# Reading a nanobody's interface with a Nocardia Roadblock/LAMTOR2 domain protein

The target is a Roadblock/LAMTOR2 domain-containing protein from Nocardia, and the binder is a nanobody.

Target sequence: MVAWRETASDLAQSDLDGLLDEALTVAEQRLTEHGQLVPFGLVVDRKGTTQLITAEAAGATQSLALGTAAIGAMRSRIRAAALVVDVRLPDTGGDGVEVFLEHAEGIALTVLEPYRLEGENLSVSPLEASTAQRRIWR

Starting nanobody sequence: QVQLQESGGGLVQAGGSLRLSCAASGNTSSIHFRGWYRQAPGKEREFVAGIRGDLTSYADSVKGRFTISRDNAKNTVYLQMNSLKPEDTAVYYCAAHLRFGLDAYWGQGTQVTVSS

This is the structural model for those sequences.
Amino acid sequence: MVAWRETASDLAQSDLDGLLDEALTVAEQRLTEHGQLVPFGLVVDRKGTTQLITAEAAGATQSLALGTAAIGAMRSRIRAAALVVDVRLPDTGGDGVEVFLEHAEGIALTVLEPYRLEGENLSVSPLEASTAQRRIWR
Amino acid sequence: QVQLQESGGGLVQAGGSLRLSCAASGNTSSIHFRGWYRQAPGKEREFVAGIRGDLTSYADSVKGRFTISRDNAKNTVYLQMNSLKPEDTAVYYCAAHLRFGLDAYWGQGTQVTVSS
């Protein structure tokens, strides 16, 4: 599972670390400012510049599908991507920020940041990650 | 590799205060989330408080009494424990959680004993 760091290039590790950090920053800002997380994507172009991609649909599944298609249309111009949605956690009844990440080198991950939002007060828990199916670079 | 060194535990009367410290060394740039956990005899380890950037989190049982803070120049996090109760008696562990849910690094633990 976490073995991807042992085999990933330094570039892929840096790209995914940076994407995760930016994805969480944007998500946390949207939660604190608006009380909700509007789905979005991020891409890293071939020069290493990160760009925001609109990926909002009626729910998390549809937003992931919309974002995957939009990012897939860009795959020759980018080297990494993330899709960010708000999810319900069935075990706790709480919420989480779910970040799907994929790198052109063949790495795909899902990262979960459990959170609690009480008014404008956001608190977060340690990340949980797993490998994911590739969706963009097959 | 990250090493964590805890300090500040001890014996204190109920209602008293202690300040725990956790200094991190090694590859500290990989740390995503710093936390404090505690384990009383015969119980599972439980989350107490955590910090990432400006975001802090607390277990309900310690809110309003405990404060987590950090000093990035020293790579150290602190747990200020006020209004201590006998039920706070436990071994307290600091933890460093990495990005992507990698295994956390743990300190050796420091005993806190709150006498009635």

Every structure and every verdict on binding below is computed, not measured in a laboratory.

## Phe33, Ser57 and His97: contacts along Val124 to Pro126

Round 1 makes a single mutation in CDR1, F33E. The F33E change is predicted to hurt binding badly. In the starting design, the first baseline, Phe33 lies against the target's Val124, Ser125 and Pro126. With Glu33 the model no longer settles on a reliable placement for this residue. A likely reason is that glutamate brings a negative charge to a spot where phenylalanine offered a large nonpolar surface to valine and proline. The baseline stays as it was.

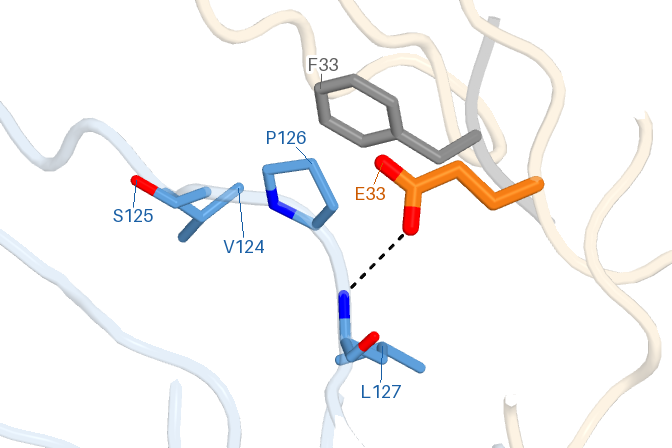
Close-up of F33E, with the old side chain in gray, the new one in orange, and the target's Val124, Ser125, Pro126 and Leu127 in blue. Here and below, any dashes link polar atoms that lie close in one sampled model; some don't hold up in repeat predictions, and the text doesn't count them.

Round 2 pairs S57Y in CDR2 with H97M in CDR3. Under S57Y and H97M, the predicted affinity of this binder moves sharply downward. In the baseline, the side chain of Ser57 hydrogen-bonds to the backbone of the target's Val124, while His97 rests on Pro126. Neither new residue is placed with confidence. Tyrosine is much bulkier than serine and may not fit where Ser57 sits, but the two mutations came together, so the blame can't be divided. The baseline is unchanged.

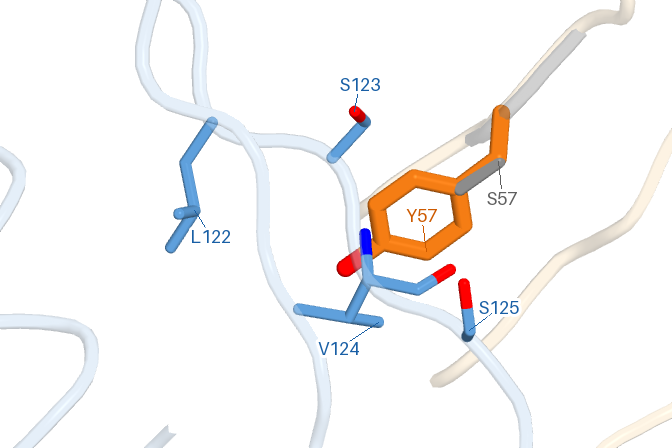
Close-up of S57Y, laid onto the earlier design's pose, with the target's Leu122, Ser123, Val124 and Ser125.

Round 3 returns to two of these positions with F33L and H97Y. If you make F33L and H97Y together in this binder, predicted binding to the target stays about where it was. Leu33 keeps its contact with the target's Ser125 and Pro126 but gives up Val124, and Tyr97 still covers Pro126 as His97 did. Elsewhere, the Ser57 hydrogen bond and a salt bridge from the binder's Lys63 to Glu118 disappear, while His32 gains a hydrogen bond to Glu113. The level result probably reflects that leucine, like phenylalanine, is nonpolar and sizeable. The pair is not carried forward.

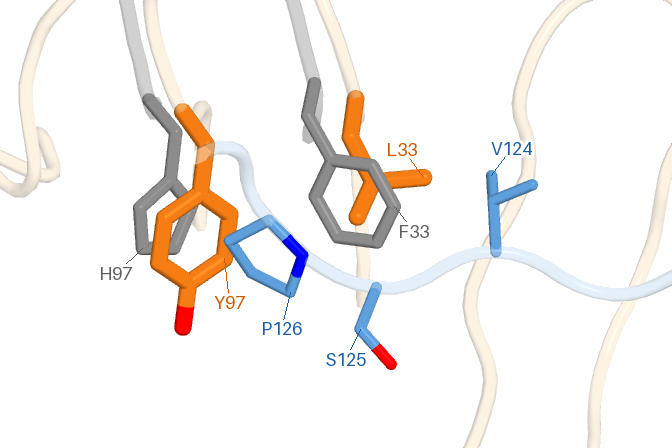
Close-up of F33L and H97Y, with the target's Val124, Ser125 and Pro126.

## The CDR3 tip: Phe100 and position 102

Round 4 combines F33P in CDR1 with L102F near the end of CDR3. The F33P and L102F change is predicted to hurt binding badly. Before it, Phe33 has its usual contacts and Leu102 sits against the target's Val2. Afterward, neither position has a dependable pose. Proline is smaller than phenylalanine and stiffens the backbone, which may disturb CDR1, but L102F could be just as responsible. The baseline holds.

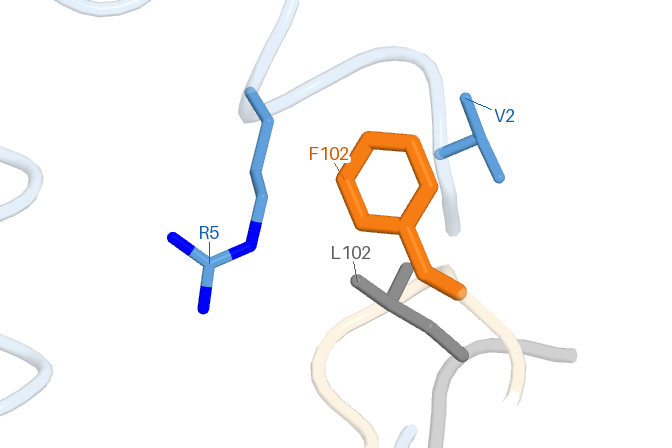
Close-up of L102F, with the target's Val2 and Arg5.

Round 5 makes T56I in CDR2 and F100Q in CDR3. Under T56I and F100Q, the predicted affinity of this binder moves sharply downward. Thr56 has only light contact with the target's Leu122 and Ser123. Phe100 is far busier: it touches Trp4, Arg5, Leu16, Asp17, Leu20, Leu109 and Val111. With Gln100, the model loses confidence in the arrangement. Glutamine is polar and lacks an aromatic ring, so it is probably a poor stand-in among so many nonpolar neighbors, though T56I was never tried alone. The baseline remains in place.

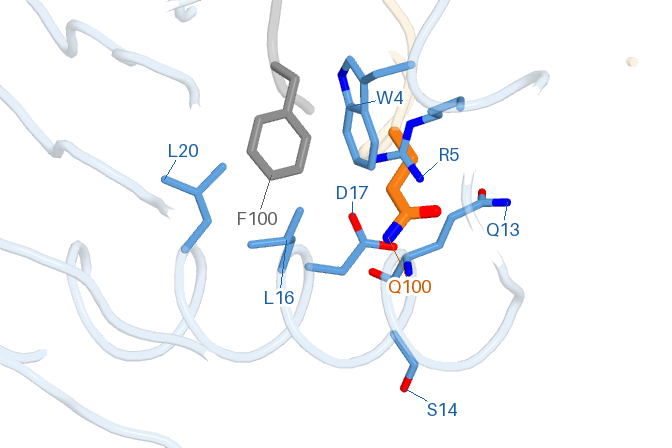
Close-up of F100Q, laid onto the earlier design's pose, with the target's Trp4, Arg5, Gln13, Ser14, Leu16, Asp17 and Leu20.

Round 6 is a single mutation, L102N. If you make L102N in this binder, predicted binding to the target goes up. Leu102 had been resting on the target's Val2; Asn102 instead lies lightly alongside Glu128 and Ala129. Nearby, the binder's Arg99 gains contact with Leu20, and Phe100 trades Arg5 for Leu101. One plausible reading is that a polar side chain suits the neighborhood of Glu128 better than a greasy one. L102N is carried forward, and the design that contains it becomes the new baseline.

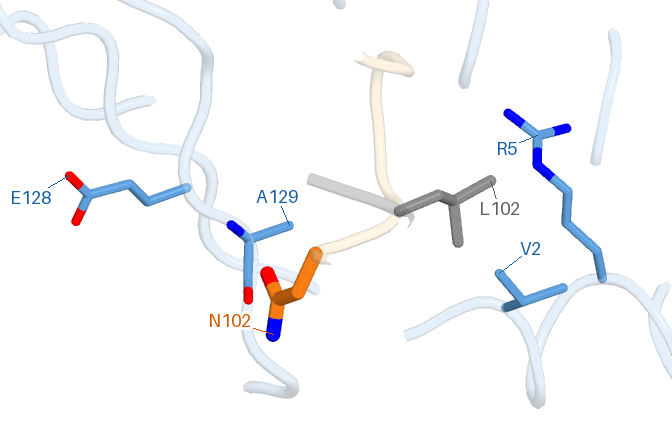
Close-up of L102N, with the target's Val2, Arg5, Glu128 and Ala129.

Round 7 adds S57V in CDR2 and F100I in CDR3. The S57V and F100I change is predicted to hurt binding badly. Valine cannot make the side-chain hydrogen bond that Ser57 gives to the backbone of the target's Val124. Isoleucine is nonpolar, but it is smaller than phenylalanine and has no ring. Neither residue ends up in a trustworthy position. Either loss might matter, and this round can't say which matters more. The baseline stays with Ser57 and Phe100.

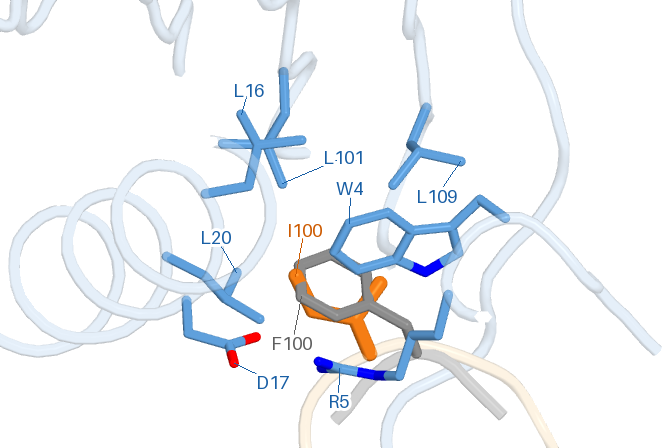
Close-up of F100I, with the target's Trp4, Arg5, Leu16, Asp17, Leu20, Leu101 and Leu109.

## The CDR1 and CDR2 side: positions 30, 32, 52 and 57

Round 8 tests S30R in CDR1. Under S30R, the predicted affinity of this binder barely moves. Ser30 has no steady contact with the target. Arg30 reaches the target's Arg5 and lies against it, but that puts two positive charges close together. Repulsion between them may offset whatever the extra contact brings. Position 30 goes back to serine.

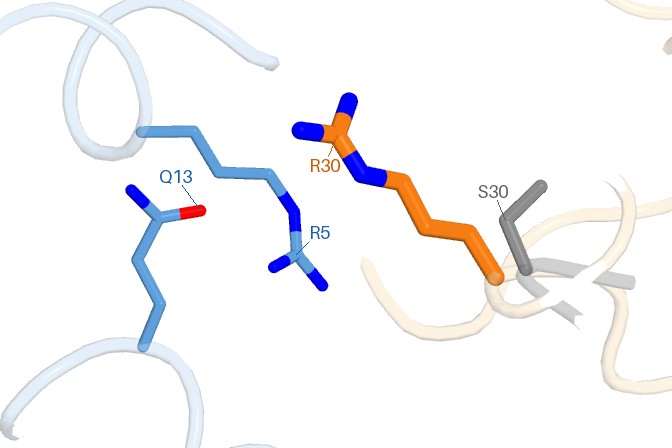
Close-up of S30R, with the target's Arg5 and Gln13.

Round 9 tests H32Y, also in CDR1. If you make H32Y in this binder, predicted binding to the target goes down. That is surprising from the contacts alone: His32 touches the target's Leu127, and Tyr32 keeps that contact and adds Leu24. Phe100 does lose Leu101, but it lost the same contact with S30R, where the prediction hardly changed. The contacts therefore don't explain this result, and His32 stays.

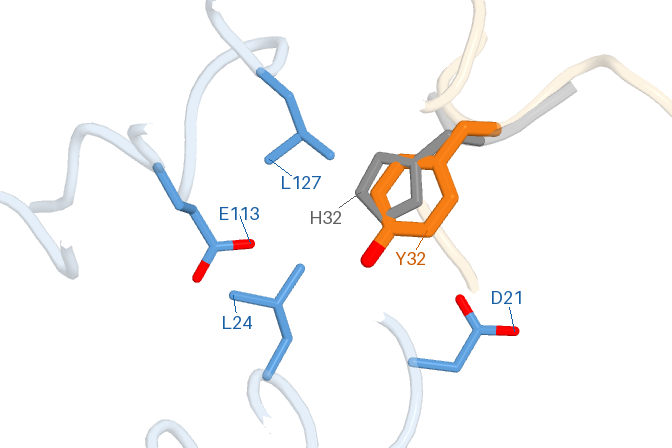
Close-up of H32Y, with the target's Asp21, Leu24, Glu113 and Leu127.

Round 10 changes two CDR2 residues, R52Y and S57D. The R52Y and S57D change is predicted to hurt binding badly. Arg52 forms salt bridges with the target's Glu28 and Glu113, and Ser57 holds its hydrogen bond to the Val124 backbone. The model has no reliable pose for either replacement. Tyrosine carries no positive charge to pair with the two glutamates, which probably costs something, but the share due to S57D is unknown. The baseline is kept.

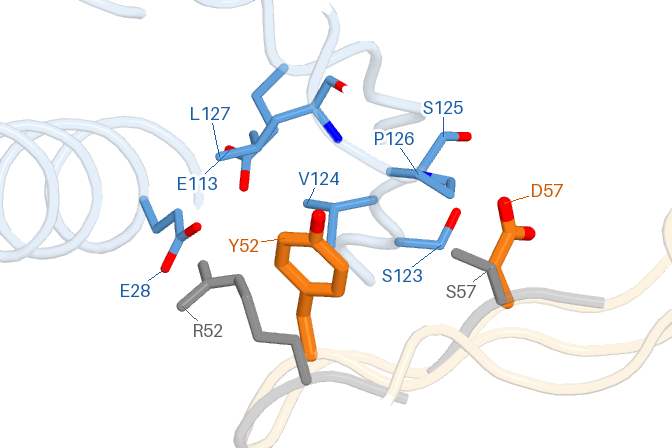
Close-up of R52Y and S57D, laid onto the earlier design's pose, with the target's Glu28, Glu113, Ser123, Val124, Ser125, Pro126 and Leu127.

Round 11 joins F33T in CDR1 to N102F in CDR3. Under F33T and N102F, the predicted affinity of this binder moves sharply downward. Thr33 is smaller and more polar than the phenylalanine that covers the target's Val124, Ser125 and Pro126. Phe102 replaces an asparagine lying lightly by Glu128 and Ala129. Both positions lose their confident placement. The loss of nonpolar surface at 33 is one likely contributor, not a proven sole cause. Neither mutation is retained.

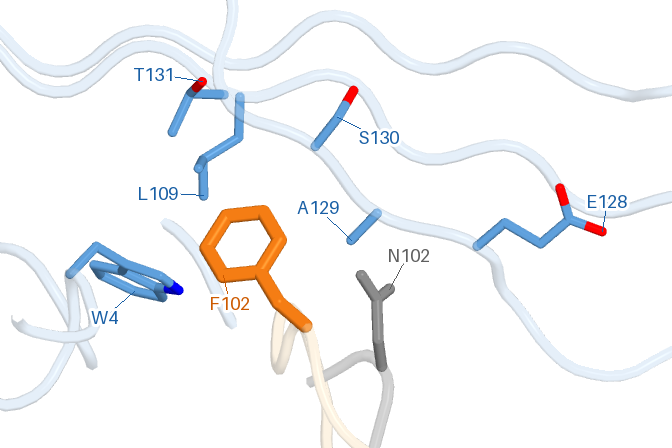
Close-up of N102F, with the target's Trp4, Leu109, Glu128, Ala129, Ser130 and Thr131.

Round 12 makes S57K in CDR2 and H97S in CDR3. If you make S57K and H97S in this binder, predicted binding to the target goes down by a wide margin. Ser57 again gives up its hydrogen bond to the Val124 backbone, and His97 its contact with Pro126; the model can't place the new residues reliably. Lysine is long and charged where serine is small and neutral, which may be hard to accommodate. With H97S alongside, that remains a suspicion. The baseline stands.

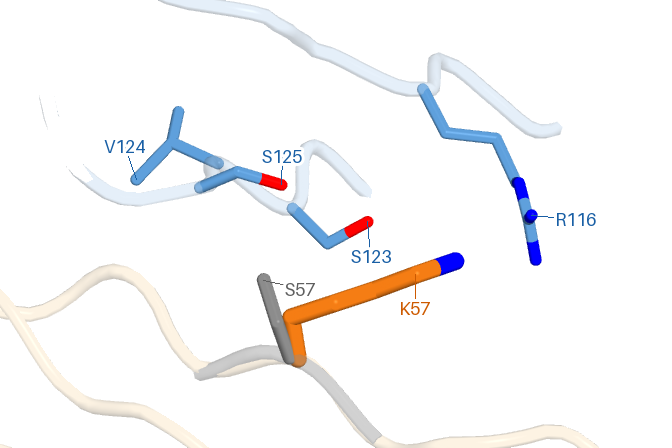
Close-up of S57K, laid onto the earlier design's pose, with the target's Arg116, Ser123, Val124 and Ser125.

## Charges and packing around Val2, Arg5 and Asp17

Round 13 brings back S30R, now together with G101E in CDR3. The S30R and G101E change is predicted to help binding. Arg30 again lies against the target's Arg5, and it now hydrogen-bonds to Gln13. Gly101 only grazed the target's Met1, whereas Glu101 rests against Val2. On this same baseline S30R alone was about neutral, so the gain points to G101E or to the two working together. Glutamate has a side chain to make contact with, which glycine lacks. Both mutations enter the new baseline.

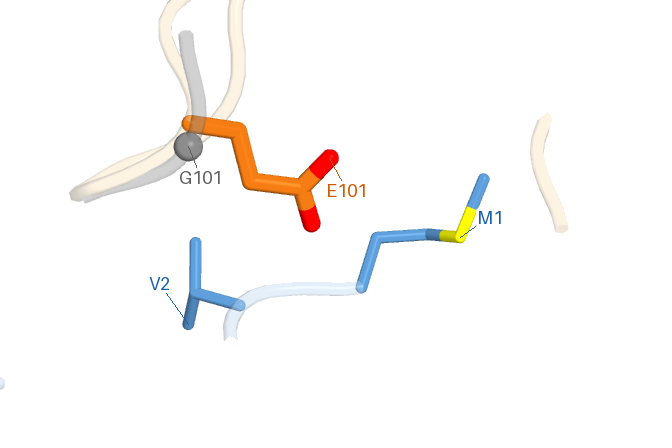
Close-up of G101E, with the target's Met1 and Val2.

Round 14 makes R30K in CDR1 and R52M in CDR2. Under R30K and R52M, the predicted affinity of this binder moves sharply downward. Lys30 stays near Arg5 and gains a salt bridge to the target's Asp17, but loses the hydrogen bond to Gln13. Met52 touches Val124 and Leu127, yet the salt bridges from Arg52 to Glu28 and Glu113 are gone. Losing a positive charge beside two glutamates is the likelier cost, although the round doesn't isolate it. Both arginines stay in the baseline.

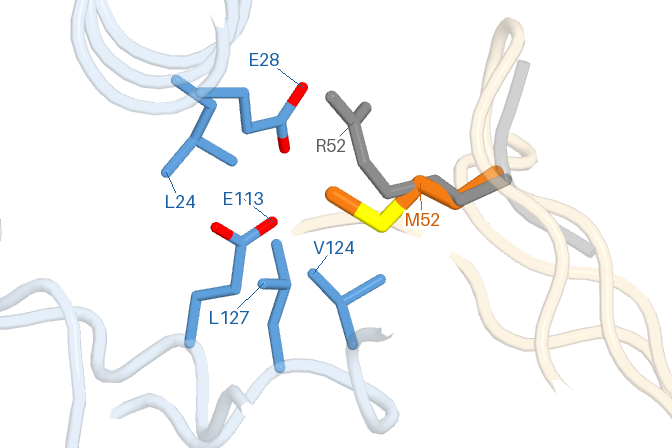
Close-up of R52M, with the target's Leu24, Glu28, Glu113, Val124 and Leu127.

Round 15 makes L55I in CDR2 and R99L in CDR3. If you make L55I and R99L in this binder, predicted binding to the target goes up. Ile55 keeps Leu55's contacts with the target's Glu28, Leu122 and Val124 and adds Ser123. Leu99 gives up Arg99's salt bridge to Asp21, but still touches Asp17 and Leu20, and its backbone hydrogen-bonds to Arg5. Meanwhile the binder's Arg30 forms a salt bridge with Asp17, and Arg52 forms one with Asp21. Perhaps these arginines make up for the lost charge at 99. The two mutations can't be credited separately, but both join the new baseline.

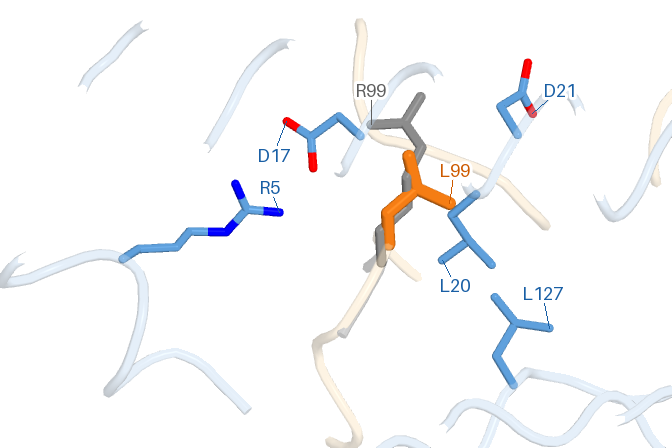
Close-up of R99L, with the target's Arg5, Asp17, Leu20, Asp21 and Leu127.

## CDR3 from position 97 to 102, beside Arg30

Round 16 makes L99T and N102G, both in CDR3. The L99T and N102G change is predicted to hurt binding. Thr99 keeps a hydrogen bond to the target's Arg5 and contact with Leu20, but no longer meets Asp17. In the baseline, the side chain of Asn102 hydrogen-bonds to the backbone of Ala129; Gly102 has no side chain to do so and only skims Met1. That missing bond may explain part of the drop, even though Glu101 gains a salt bridge with Arg5. The baseline keeps Leu99 and Asn102.

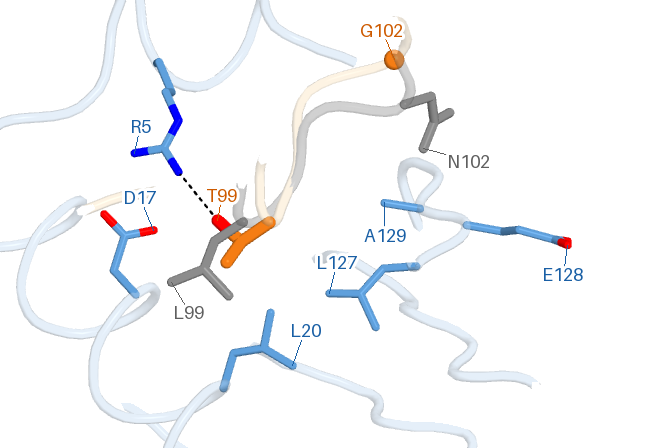
Close-up of L99T and N102G, with the target's Arg5, Asp17, Leu20, Leu127, Glu128 and Ala129.

Round 17 makes R30Y in CDR1 and F100H in CDR3. Under R30Y and F100H, the predicted affinity of this binder moves sharply downward. Tyr30 has only slight contact with the target's Arg5 and Asp17, without Arg30's salt bridge or hydrogen bond. His100 still meets Trp4, Leu16, Leu20 and Leu109 and gains a hydrogen bond to Asp17, but loses Leu101 and Val111. Histidine is more polar than phenylalanine, probably a drawback among these nonpolar residues. The two effects remain tangled, and the baseline is unaltered.

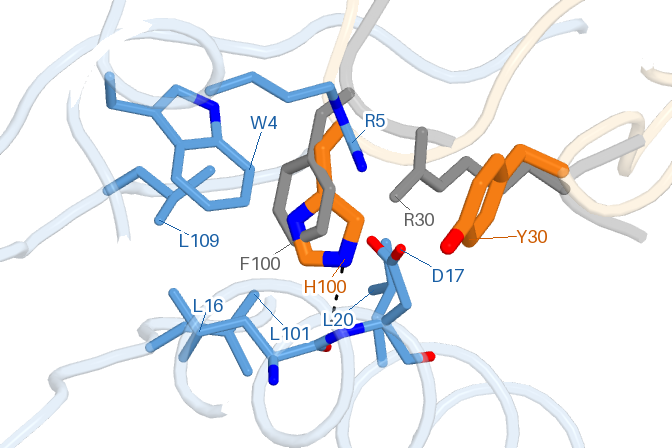
Close-up of F100H and R30Y, with the target's Trp4, Arg5, Leu16, Asp17, Leu20, Leu101 and Leu109.

Round 18 makes H97D and F100Y in CDR3. If you make H97D and F100Y in this binder, predicted binding to the target goes down steeply. His97 had been resting on the target's Pro126, and Phe100 had been among Trp4, Leu16, Leu20, Leu101, Leu109 and Val111. Neither replacement is confidently placed. Tyrosine keeps the ring but adds a polar hydroxyl, which may be unwelcome there; the charge of Asp97 could also be at fault. The baseline is not replaced.

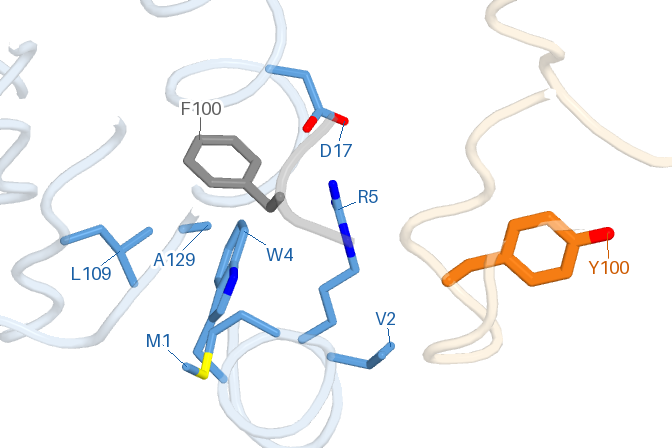
Close-up of F100Y, laid onto the earlier design's pose, with the target's Met1, Val2, Trp4, Arg5, Asp17, Leu109 and Ala129.

The best design overall is therefore the baseline set in round 15. It carries S30R, L55I, R99L, G101E and L102N, and its predicted binding is far better than the starting design's.

Final nanobody sequence: QVQLQESGGGLVQAGGSLRLSCAASGNTSRIHFRGWYRQAPGKEREFVAGIRGDITSYADSVKGRFTISRDNAKNTVYLQMNSLKPEDTAVYYCAAHLLFENDAYWGQGTQVTVSS

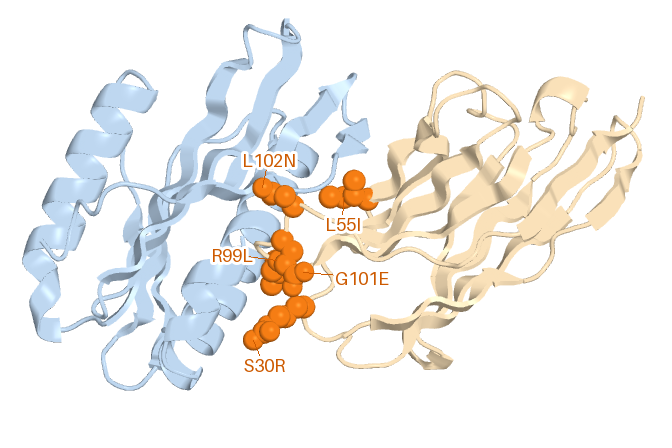
The whole final complex, with the target in pale blue, the binder in pale orange, and the side chains that differ from the start as orange spheres.

## What this target wants from a binder

The predictions favor a large, nonpolar aromatic at binder position 100, set among the target's Trp4, Leu16, Leu20, Leu101, Leu109 and Val111. Glutamine, isoleucine, histidine and tyrosine all coincide with steep drops there. Each had a partner mutation, so the pattern is strong but not proof.

Position 33 also favors a sizeable nonpolar side chain against Val124, Ser125 and Pro126. Leucine holds level alongside H97Y, while glutamate alone is very damaging. Proline and threonine also fare badly, though in company. At 97, histidine is the safe choice, and tyrosine appears tolerable.

In CDR2, arginine at 52 suits the acidic Glu28, Glu113 and Asp21; both rounds that remove it end badly. Small, polar Ser57 is worth keeping for its bond to the Val124 backbone, since tyrosine, valine, aspartate and lysine all appear in failing pairs. Isoleucine at 55 is acceptable as part of a winning pair.

Around the edge, the predictions favor asparagine at 102 over leucine, and give no support to phenylalanine or glycine. Glutamate at 101 looks useful alongside Arg30, which by itself adds little. Leucine at 99 works in the final setting, where Arg30 and Arg52 answer Asp17 and Asp21.

The main things to avoid are polar replacements at 100, a charge at 33, and the loss of Arg52's positive charge. Extra contacts alone are a poor guide: H32Y gains one and is still predicted to bind less well.